# Substitutions in an antibody Fv against a PadR family regulator

The target was a PadR family transcriptional regulator from Bacillota, possibly a single domain of it.

Target sequence: MDGHDARKPNAPCVQGRMAKFMEPCLLLLLRGQRSHGYELMERLGDLGFEGTSSDMATLYRTLRQLEDDGMVLSEWEEGSQGPKKRVYELTEDGLILLENWALVIKENRDRLARFLVKYEQ

Starting Fv, with heavy (HC) and light (LC) chains each numbered sequentially: VH: EVQLVESGGGLVRPGRSLRLSCTVSGFPNVVPSISWVRQAPGKGLEWISFIRLERFGGTKEYAASVKGRFTISRDDSKNIAYLQMNSLKTEDTAVYYCTRVVTGIFSDRLRYRINVWGQGTTVTVSS VL: DIQMTQSPSSLSASVGDRVTITCRTSQDISDYLAWYQQKPGKAPKLLIFDADRLKTGVPSRFSGSGSGTVFTLTISSLQPEDFAAYYCQQTLELPITFGQGTRLEIK

Predicted starting complex, target first:
Amino acid sequence: MDGHDARKPNAPCVQGRMAKFMEPCLLLLLRGQRSHGYELMERLGDLGFEGTSSDMATLYRTLRQLEDDGMVLSEWEEGSQGPKKRVYELTEDGLILLENWALVIKENRDRLARFLVKYEQ
Amino acid sequence: EVQLVESGGGLVRPGRSLRLSCTVSGFPNVVPSISWVRQAPGKGLEWISFIRLERFGGTKEYAASVKGRFTISRDDSKNIAYLQMNSLKTEDTAVYYCTRVVTGIFSDRLRYRINVWGQGTTVTVSS
Amino acid sequence: DIQMTQSPSSLSASVGDRVTITCRTSQDISDYLAWYQQKPGKAPKLLIFDADRLKTGVPSRFSGSGSGTVFTLTISSLQPEDFAAYYCQQTLELPITFGQGTRLEIK
């Protein structure tokens, strides 16, 4: 009678793959400050996420989708030195999306905690 | 994904009132920043009102052409924004669009991009 | 308030033509400009934001350019579905303002 749901949920916390967790992490990093894409990748690494060889492509694809959906804005940074860089910023709706992600992640954390309590009994 | 559906348009005599509704779906349990834009027959687009996301102050703004006669409001529990139109004039005849406005979170630089348009509801003001 | 002036107000062209629509602003708006397409009886549709960024799903024959006070929308090879009205919008501040529109008609 101890059957778990035999289906594996495709939640970021359960799978641990950077591509599937990328969205909430980017929203979180952009809450604090505007950032370039390169800085975002570096800061994701500081959060302990290490990805596959296509992580920069995945990062920019995710940012583009978020921008398309109105969760992120971007602009070219003006400068007389070197190439232009794209600077990203969280929108008000993007902050709401982040907060919804936090609720889902908290719920999943609590489910995993209950599982471990039962397992250890 | 975010979708906007207007309702409440119709035929009304000058001096009367009408309330438009904008139902928001496809996103979480709040009404986003909303703008109303109208288009008179054969004319261009005219912005008329804006209400900011409640979490960020819920501030309201109006075009001079409607200030004092129109009131924008929201009910987050129902996911609906409203436009109350009082003292209607024949020149208020238009298609009224509800729009989602996307703004950045840093206060020194707000952008007012219209990300999503509703399909519009027609208001006709005539005798 | 930021005034937006489009030119031309109307334009006749043939399928396959290259057309350019200009939007001028009364003050520097950096790249805070959007372009919309509106077909008869339909809501406007976002084509380009931030002056030169193509909305996902918009055909690549559309492009935008400009910064400051002068902006252009270019359609490199007109298709039958491109005959519509086009509007620019400044996204910098309230009140939101639009250009008066450009009608693109079949010749």

All structures and binding outcomes here came from computational prediction, not from measurement.

## 1. HC I105->K and HC F106->I

Bearing HC I105->K and HC F106->I, the binder was predicted to bind more strongly. In CDR-H3, I105 had packed against target L90, T91 and E92, and F106 against target Q33, R34 and E89. K105 instead formed salt bridges with target E75 and E89, while I106 packed against target L90 and L95. The pair apparently matched charge to the acidic strands while keeping hydrophobic contact nearby. This candidate became the running best.

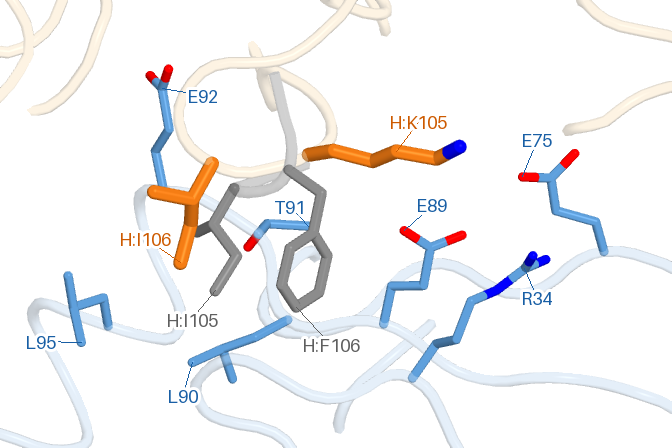
HC I105->K and HC F106->I near target E75, E89, L90 and L95, with old side chains gray, new ones orange and target residues blue. These views use one predicted model apiece and draw its polar contacts as dashes; a bond that most other predictions lack is treated as absent in the text.

## 2. HC P32->K and HC G104->D

HC P32->K with HC G104->D probably left the binder binding far less tightly, according to the prediction. Both original residues had only grazed the target. K32 gained a salt bridge with target D93, but D104 placed a negative charge beside target E92. The pose shifted, and HC F27 and HC P28 lost contacts with the target helix spanning D93 to N100. Charge repulsion or altered loop shape may have been responsible. Neither substitution was kept.

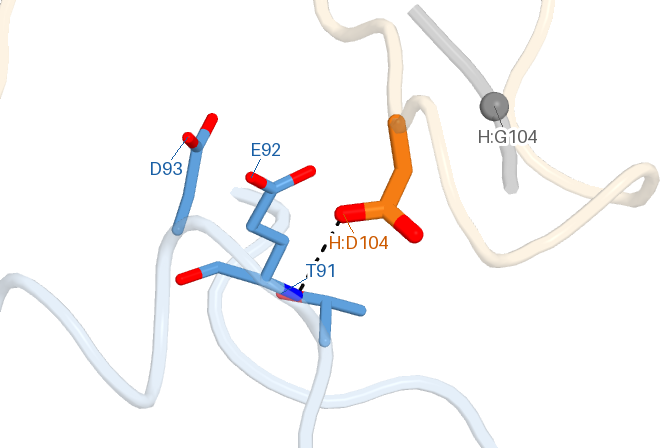
HC G104->D near target T91, E92 and D93, with the old binder overlaid on the new pose.

## 3. HC R55->K and LC K55->Y

HC R55->K with LC K55->Y likely made the binder neither tighter nor looser than the running best, as modelled. In CDR-H2, lysine preserved the salt bridge with target E99 and extended packing from target I96 to L95 and E99. In CDR-L2, tyrosine still touched target D68 but gave up the salt bridge. A gain and a loss may have cancelled, and the running best stood.

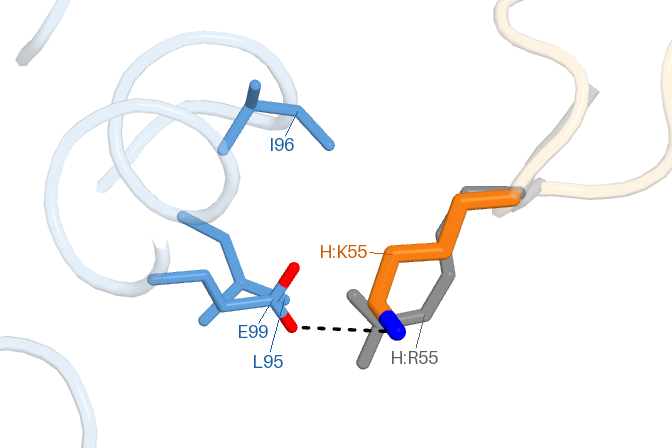
HC R55->K beside target L95, I96 and E99.

## 4. HC G104->L and LC R53->Q

The HC G104->L and LC R53->Q changes seemed to hurt predicted binding severely. L104 added packing against target L73. However, LC R53 had formed a salt bridge with target E67 and lain against target R86, whereas Q53 scarcely reached R86. Removing a positive charge near target R64 and R86 apparently did not compensate for the lost bridge, although bulk at HC 104 could also have contributed. The candidate was discarded.

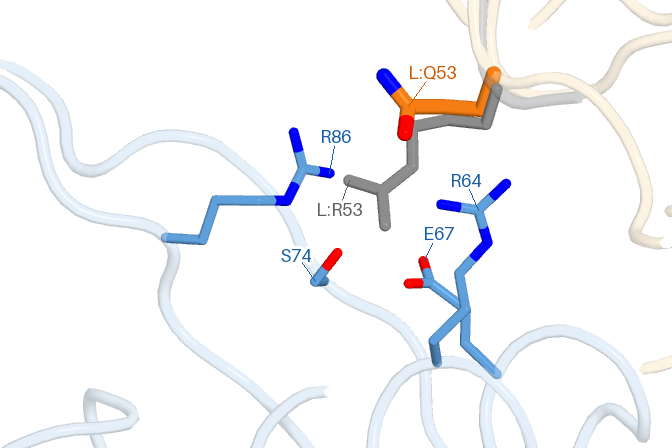
LC R53->Q among target R64, E67, S74 and R86.

## 5. HC R55->K and HC N115->W

The HC R55->K, HC N115->W variant's computed affinity increased. K55 repeated the contacts seen in candidate 3. In CDR-H3, W115 retained the asparagine's hydrogen bond to the target D68 backbone and also packed against target D68, D69 and G70. An indole can both donate a hydrogen bond and cover a broad surface, which plausibly suited this helix end, though neither substitution was tested alone. Both entered the running best.

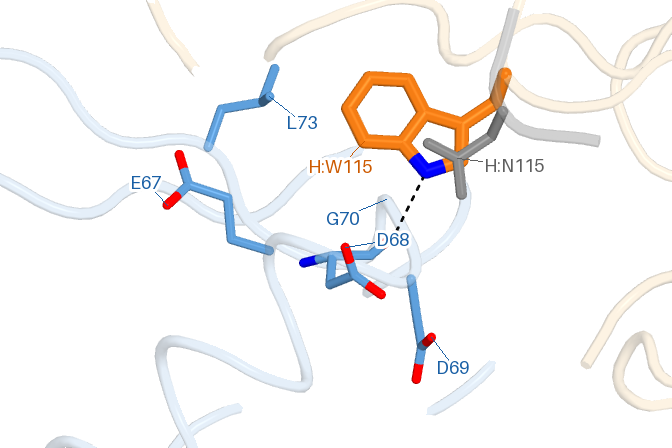
HC N115->W beside target D68, D69 and G70.

## 6. HC F27->R and HC S33->T

Bearing HC F27->R and HC S33->T, the binder was expected to bind much less strongly. In CDR-H1, F27 had packed against target M71, D93 and I96; R27 instead paired with target E23, outside that patch. HC P28 and HC L53 also lost contacts along the target helix. Serine and threonine at HC 33 both made only marginal contact with target E92, so lost aromatic packing was the likelier cause. The running best was retained.

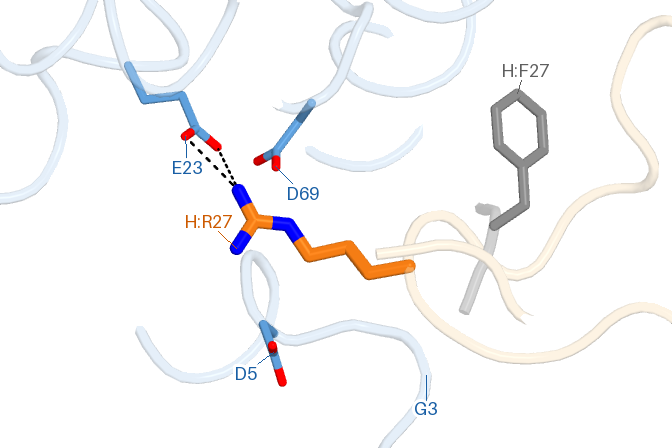
HC F27->R with target E23 and D69, the old binder overlaid on the new pose.

## 7. HC R52->W and HC K105->Y

HC R52->W with HC K105->Y probably left the modelled binder holding the target far less tightly. W52 replaced a CDR-H2 salt bridge to target E92 with simple packing. Y105 packed against target L90, T91 and L95 but abandoned the lysine's bridges to target E75 and E89. Aromatic rings appeared to be poor replacements for positive charges facing these glutamates. Neither was carried forward.

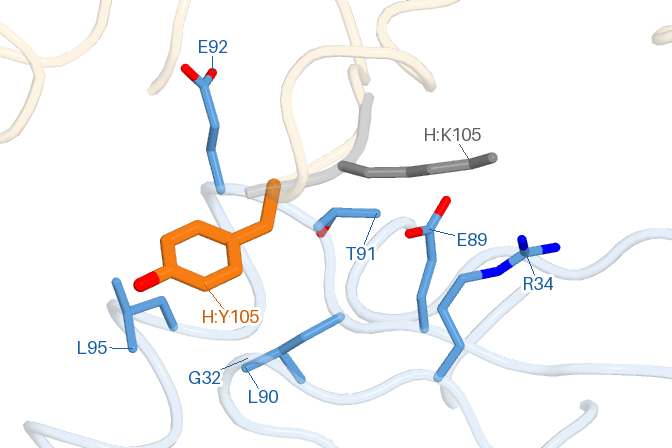
HC K105->Y near target E89, L90, T91 and L95.

## 8. HC D108->R and HC R113->Y

HC D108->R with HC R113->Y likely made the binder tighter than the running best in the prediction. In CDR-H3, D108 had sat near the like charge of target E89. R108 turned this into a salt bridge, though it lay close to target R34. Y113 packed against target L73 as the arginine had, and HC K105 and HC W115 now touched L73 too. Charge matching and fuller coverage of the leucine may both have helped. This candidate became the running best.

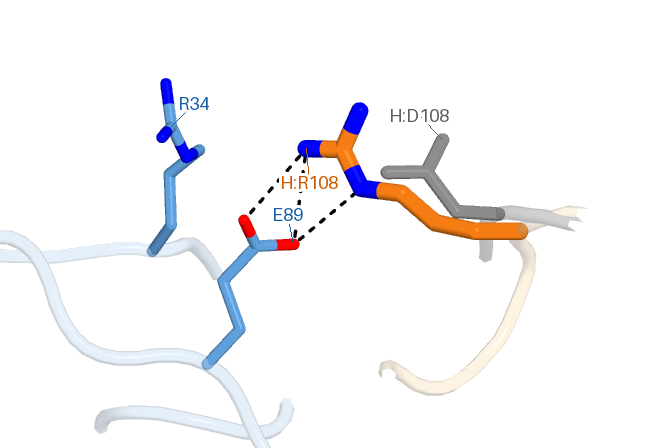
HC D108->R near target R34 and E89.

## 9. HC G104->H and HC L110->Y

The HC G104->H and HC L110->Y changes seemed to hurt predicted binding. H104 packed against target L73 and E89 and hydrogen bonded to E89 and the L90 backbone, but neighbouring HC K105 lost its L73 packing and E75 salt bridge. Y110, like the leucine, hardly touched target E92. All three replacements of G104 had fared worse, suggesting that the loop needed glycine's small size or flexibility, although each came with a second substitution. The candidate was set aside.

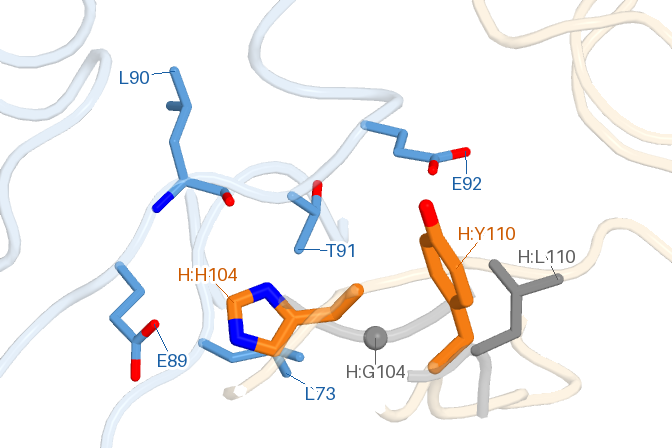
HC G104->H and HC L110->Y near target L73, E89, L90 and E92.

## 10. HC F56->Y and HC W115->K

The HC F56->Y, HC W115->K variant's computed affinity decreased sharply. In CDR-H2, F56 had packed against target E92, L95 and I96, whereas the more polar Y56 kept only E92. K115 lost the tryptophan's hydrogen bond and broad packing, and formed no salt bridge despite nearby target E67 and D68. Both positions apparently depended on surface coverage. The running best was unchanged.

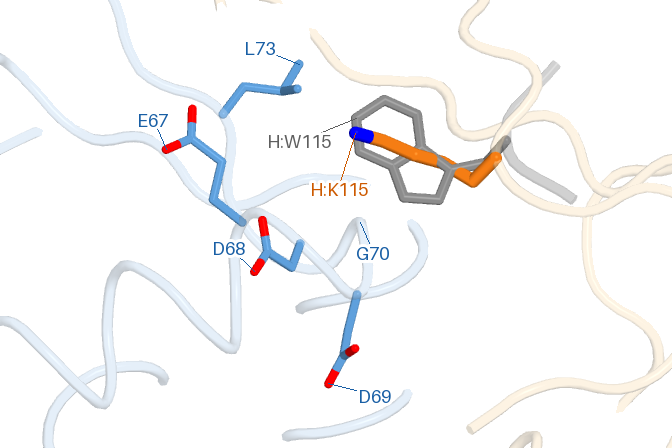
HC W115->K near target E67, D68, G70 and L73.

## 11. HC R100->L and LC T56->P

Bearing HC R100->L and LC T56->P, the binder was predicted to fare far worse, and it could not be placed reliably on the target. In CDR-H3, R100 had formed a salt bridge with target D93 and a hydrogen bond to the target D69 backbone. In CDR-L2, T56 had hydrogen bonded to target D68 through both backbone and side chain. Leucine lacks the charge and proline the donors for these interactions, but without a dependable pose this explanation remained tentative. Both were dropped.

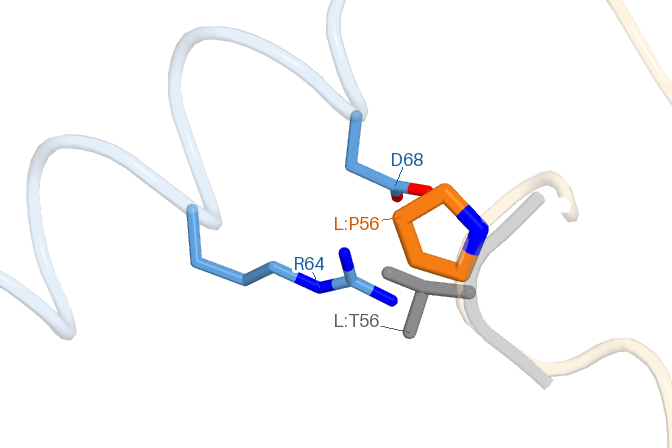
LC T56->P near target R64 and D68, with the variant overlaid on the earlier design's pose.

## 12. HC N29->Y and LC R53->W

HC N29->Y with LC R53->W probably left binding much looser, as computed. In CDR-H1, Y29 traded a hydrogen bond with target N100 for packing against target I96. W53 still contacted target E67 and R86, but lost the arginine's salt bridge to E67 and hydrogen bond to target S74. As in candidate 4, a neutral residue at LC 53 accompanied a large decline, suggesting that the charge mattered. Neither substitution was adopted.

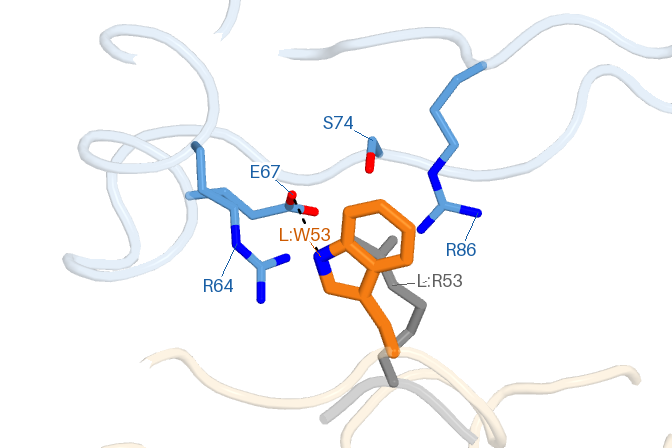
LC R53->W among target E67, S74 and R86.

## 13. HC P28->T and HC L53->I

HC P28->T with HC L53->I likely made the modelled binder far looser than the running best. In CDR-H1, T28 hydrogen bonded to target N100 but lost the proline's packing against target L97 and N100. In CDR-H2, I53 kept contact with target E92 but not I96, which HC F27 also released. The fit along this helix appeared sensitive to side-chain shape. The running best stood.

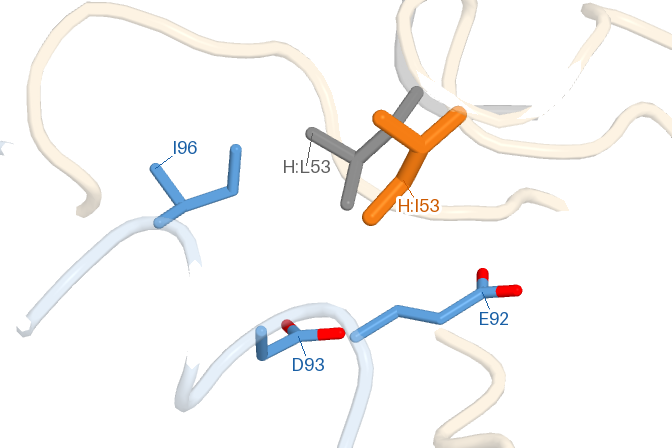
HC L53->I beside target E92, D93 and I96.

## 14. HC T103->S and HC K105->I

The HC T103->S and HC K105->I changes seemed to hurt predicted binding greatly. In CDR-H3, S103 bonded to target E92 backbone to backbone, replacing the threonine's side-chain hydrogen bond. I105 returned to target L90 and T91, forfeiting the salt bridges with target E75 and E89, while HC I106 moved off L90. Together with candidates 1 and 7, this pointed to a preference for positive charge at HC 105. The candidate was not kept.

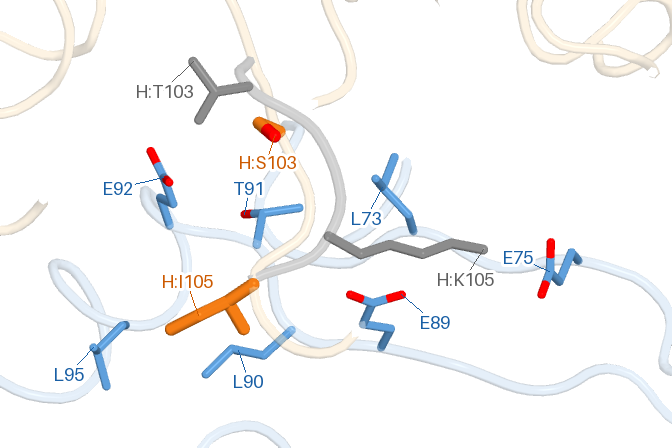
HC K105->I and HC T103->S near target E75, E89, L90 and E92.

## Final design and target preferences

Candidate 8 was the best overall, carrying HC R55->K, I105->K, F106->I, D108->R, R113->Y and N115->W with an unchanged LC. It was predicted to bind far better than the starting Fv, through a confidently modelled interface.

Final sequence: VH: EVQLVESGGGLVRPGRSLRLSCTVSGFPNVVPSISWVRQAPGKGLEWISFIRLEKFGGTKEYAASVKGRFTISRDDSKNIAYLQMNSLKTEDTAVYYCTRVVTGKISRRLRYYIWVWGQGTTVTVSS VL: DIQMTQSPSSLSASVGDRVTITCRTSQDISDYLAWYQQKPGKAPKLLIFDADRLKTGVPSRFSGSGSGTVFTLTISSLQPEDFAAYYCQQTLELPITFGQGTRLEIK

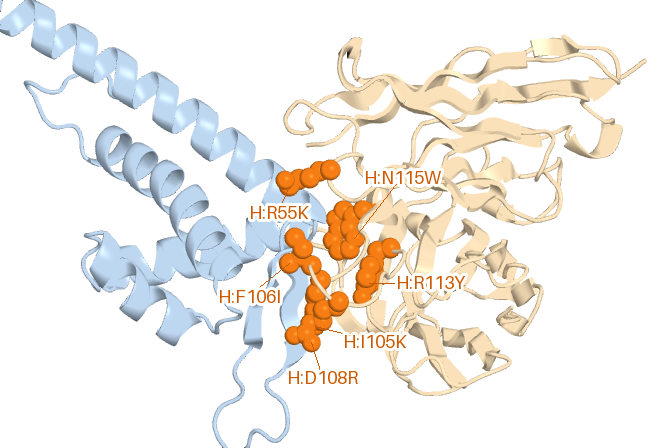
The final complex, with the target pale blue, the binder pale orange and side chains that differ from the start as orange spheres.

Because substitutions came in pairs, preferences at single positions remained inferences. The predictions favored positive side chains that reached the target's acidic residues: HC K105 at E75 and E89, HC R108 at E89, HC R52 at E92, HC R100 at D93, HC K55 at E99 and LC R53 at E67. They also favored hydrogen bonding from LC T56, HC T103 and HC N29 to target D68, E92 and N100, respectively.

Between these polar contacts, the predictions favored closely fitted nonpolar surfaces. HC F27, P28, L53, F56 and I106 covered the target helix around L95 to L97, while aromatic HC Y113 and W115 met target L73, with W115 also spanning D68 to G70.

They disfavored replacing HC G104, placing acidic side chains beside target E89 or E92, neutralizing LC R53 or HC K105, and exchanging the aromatic packing of HC F27 or W115 for charge.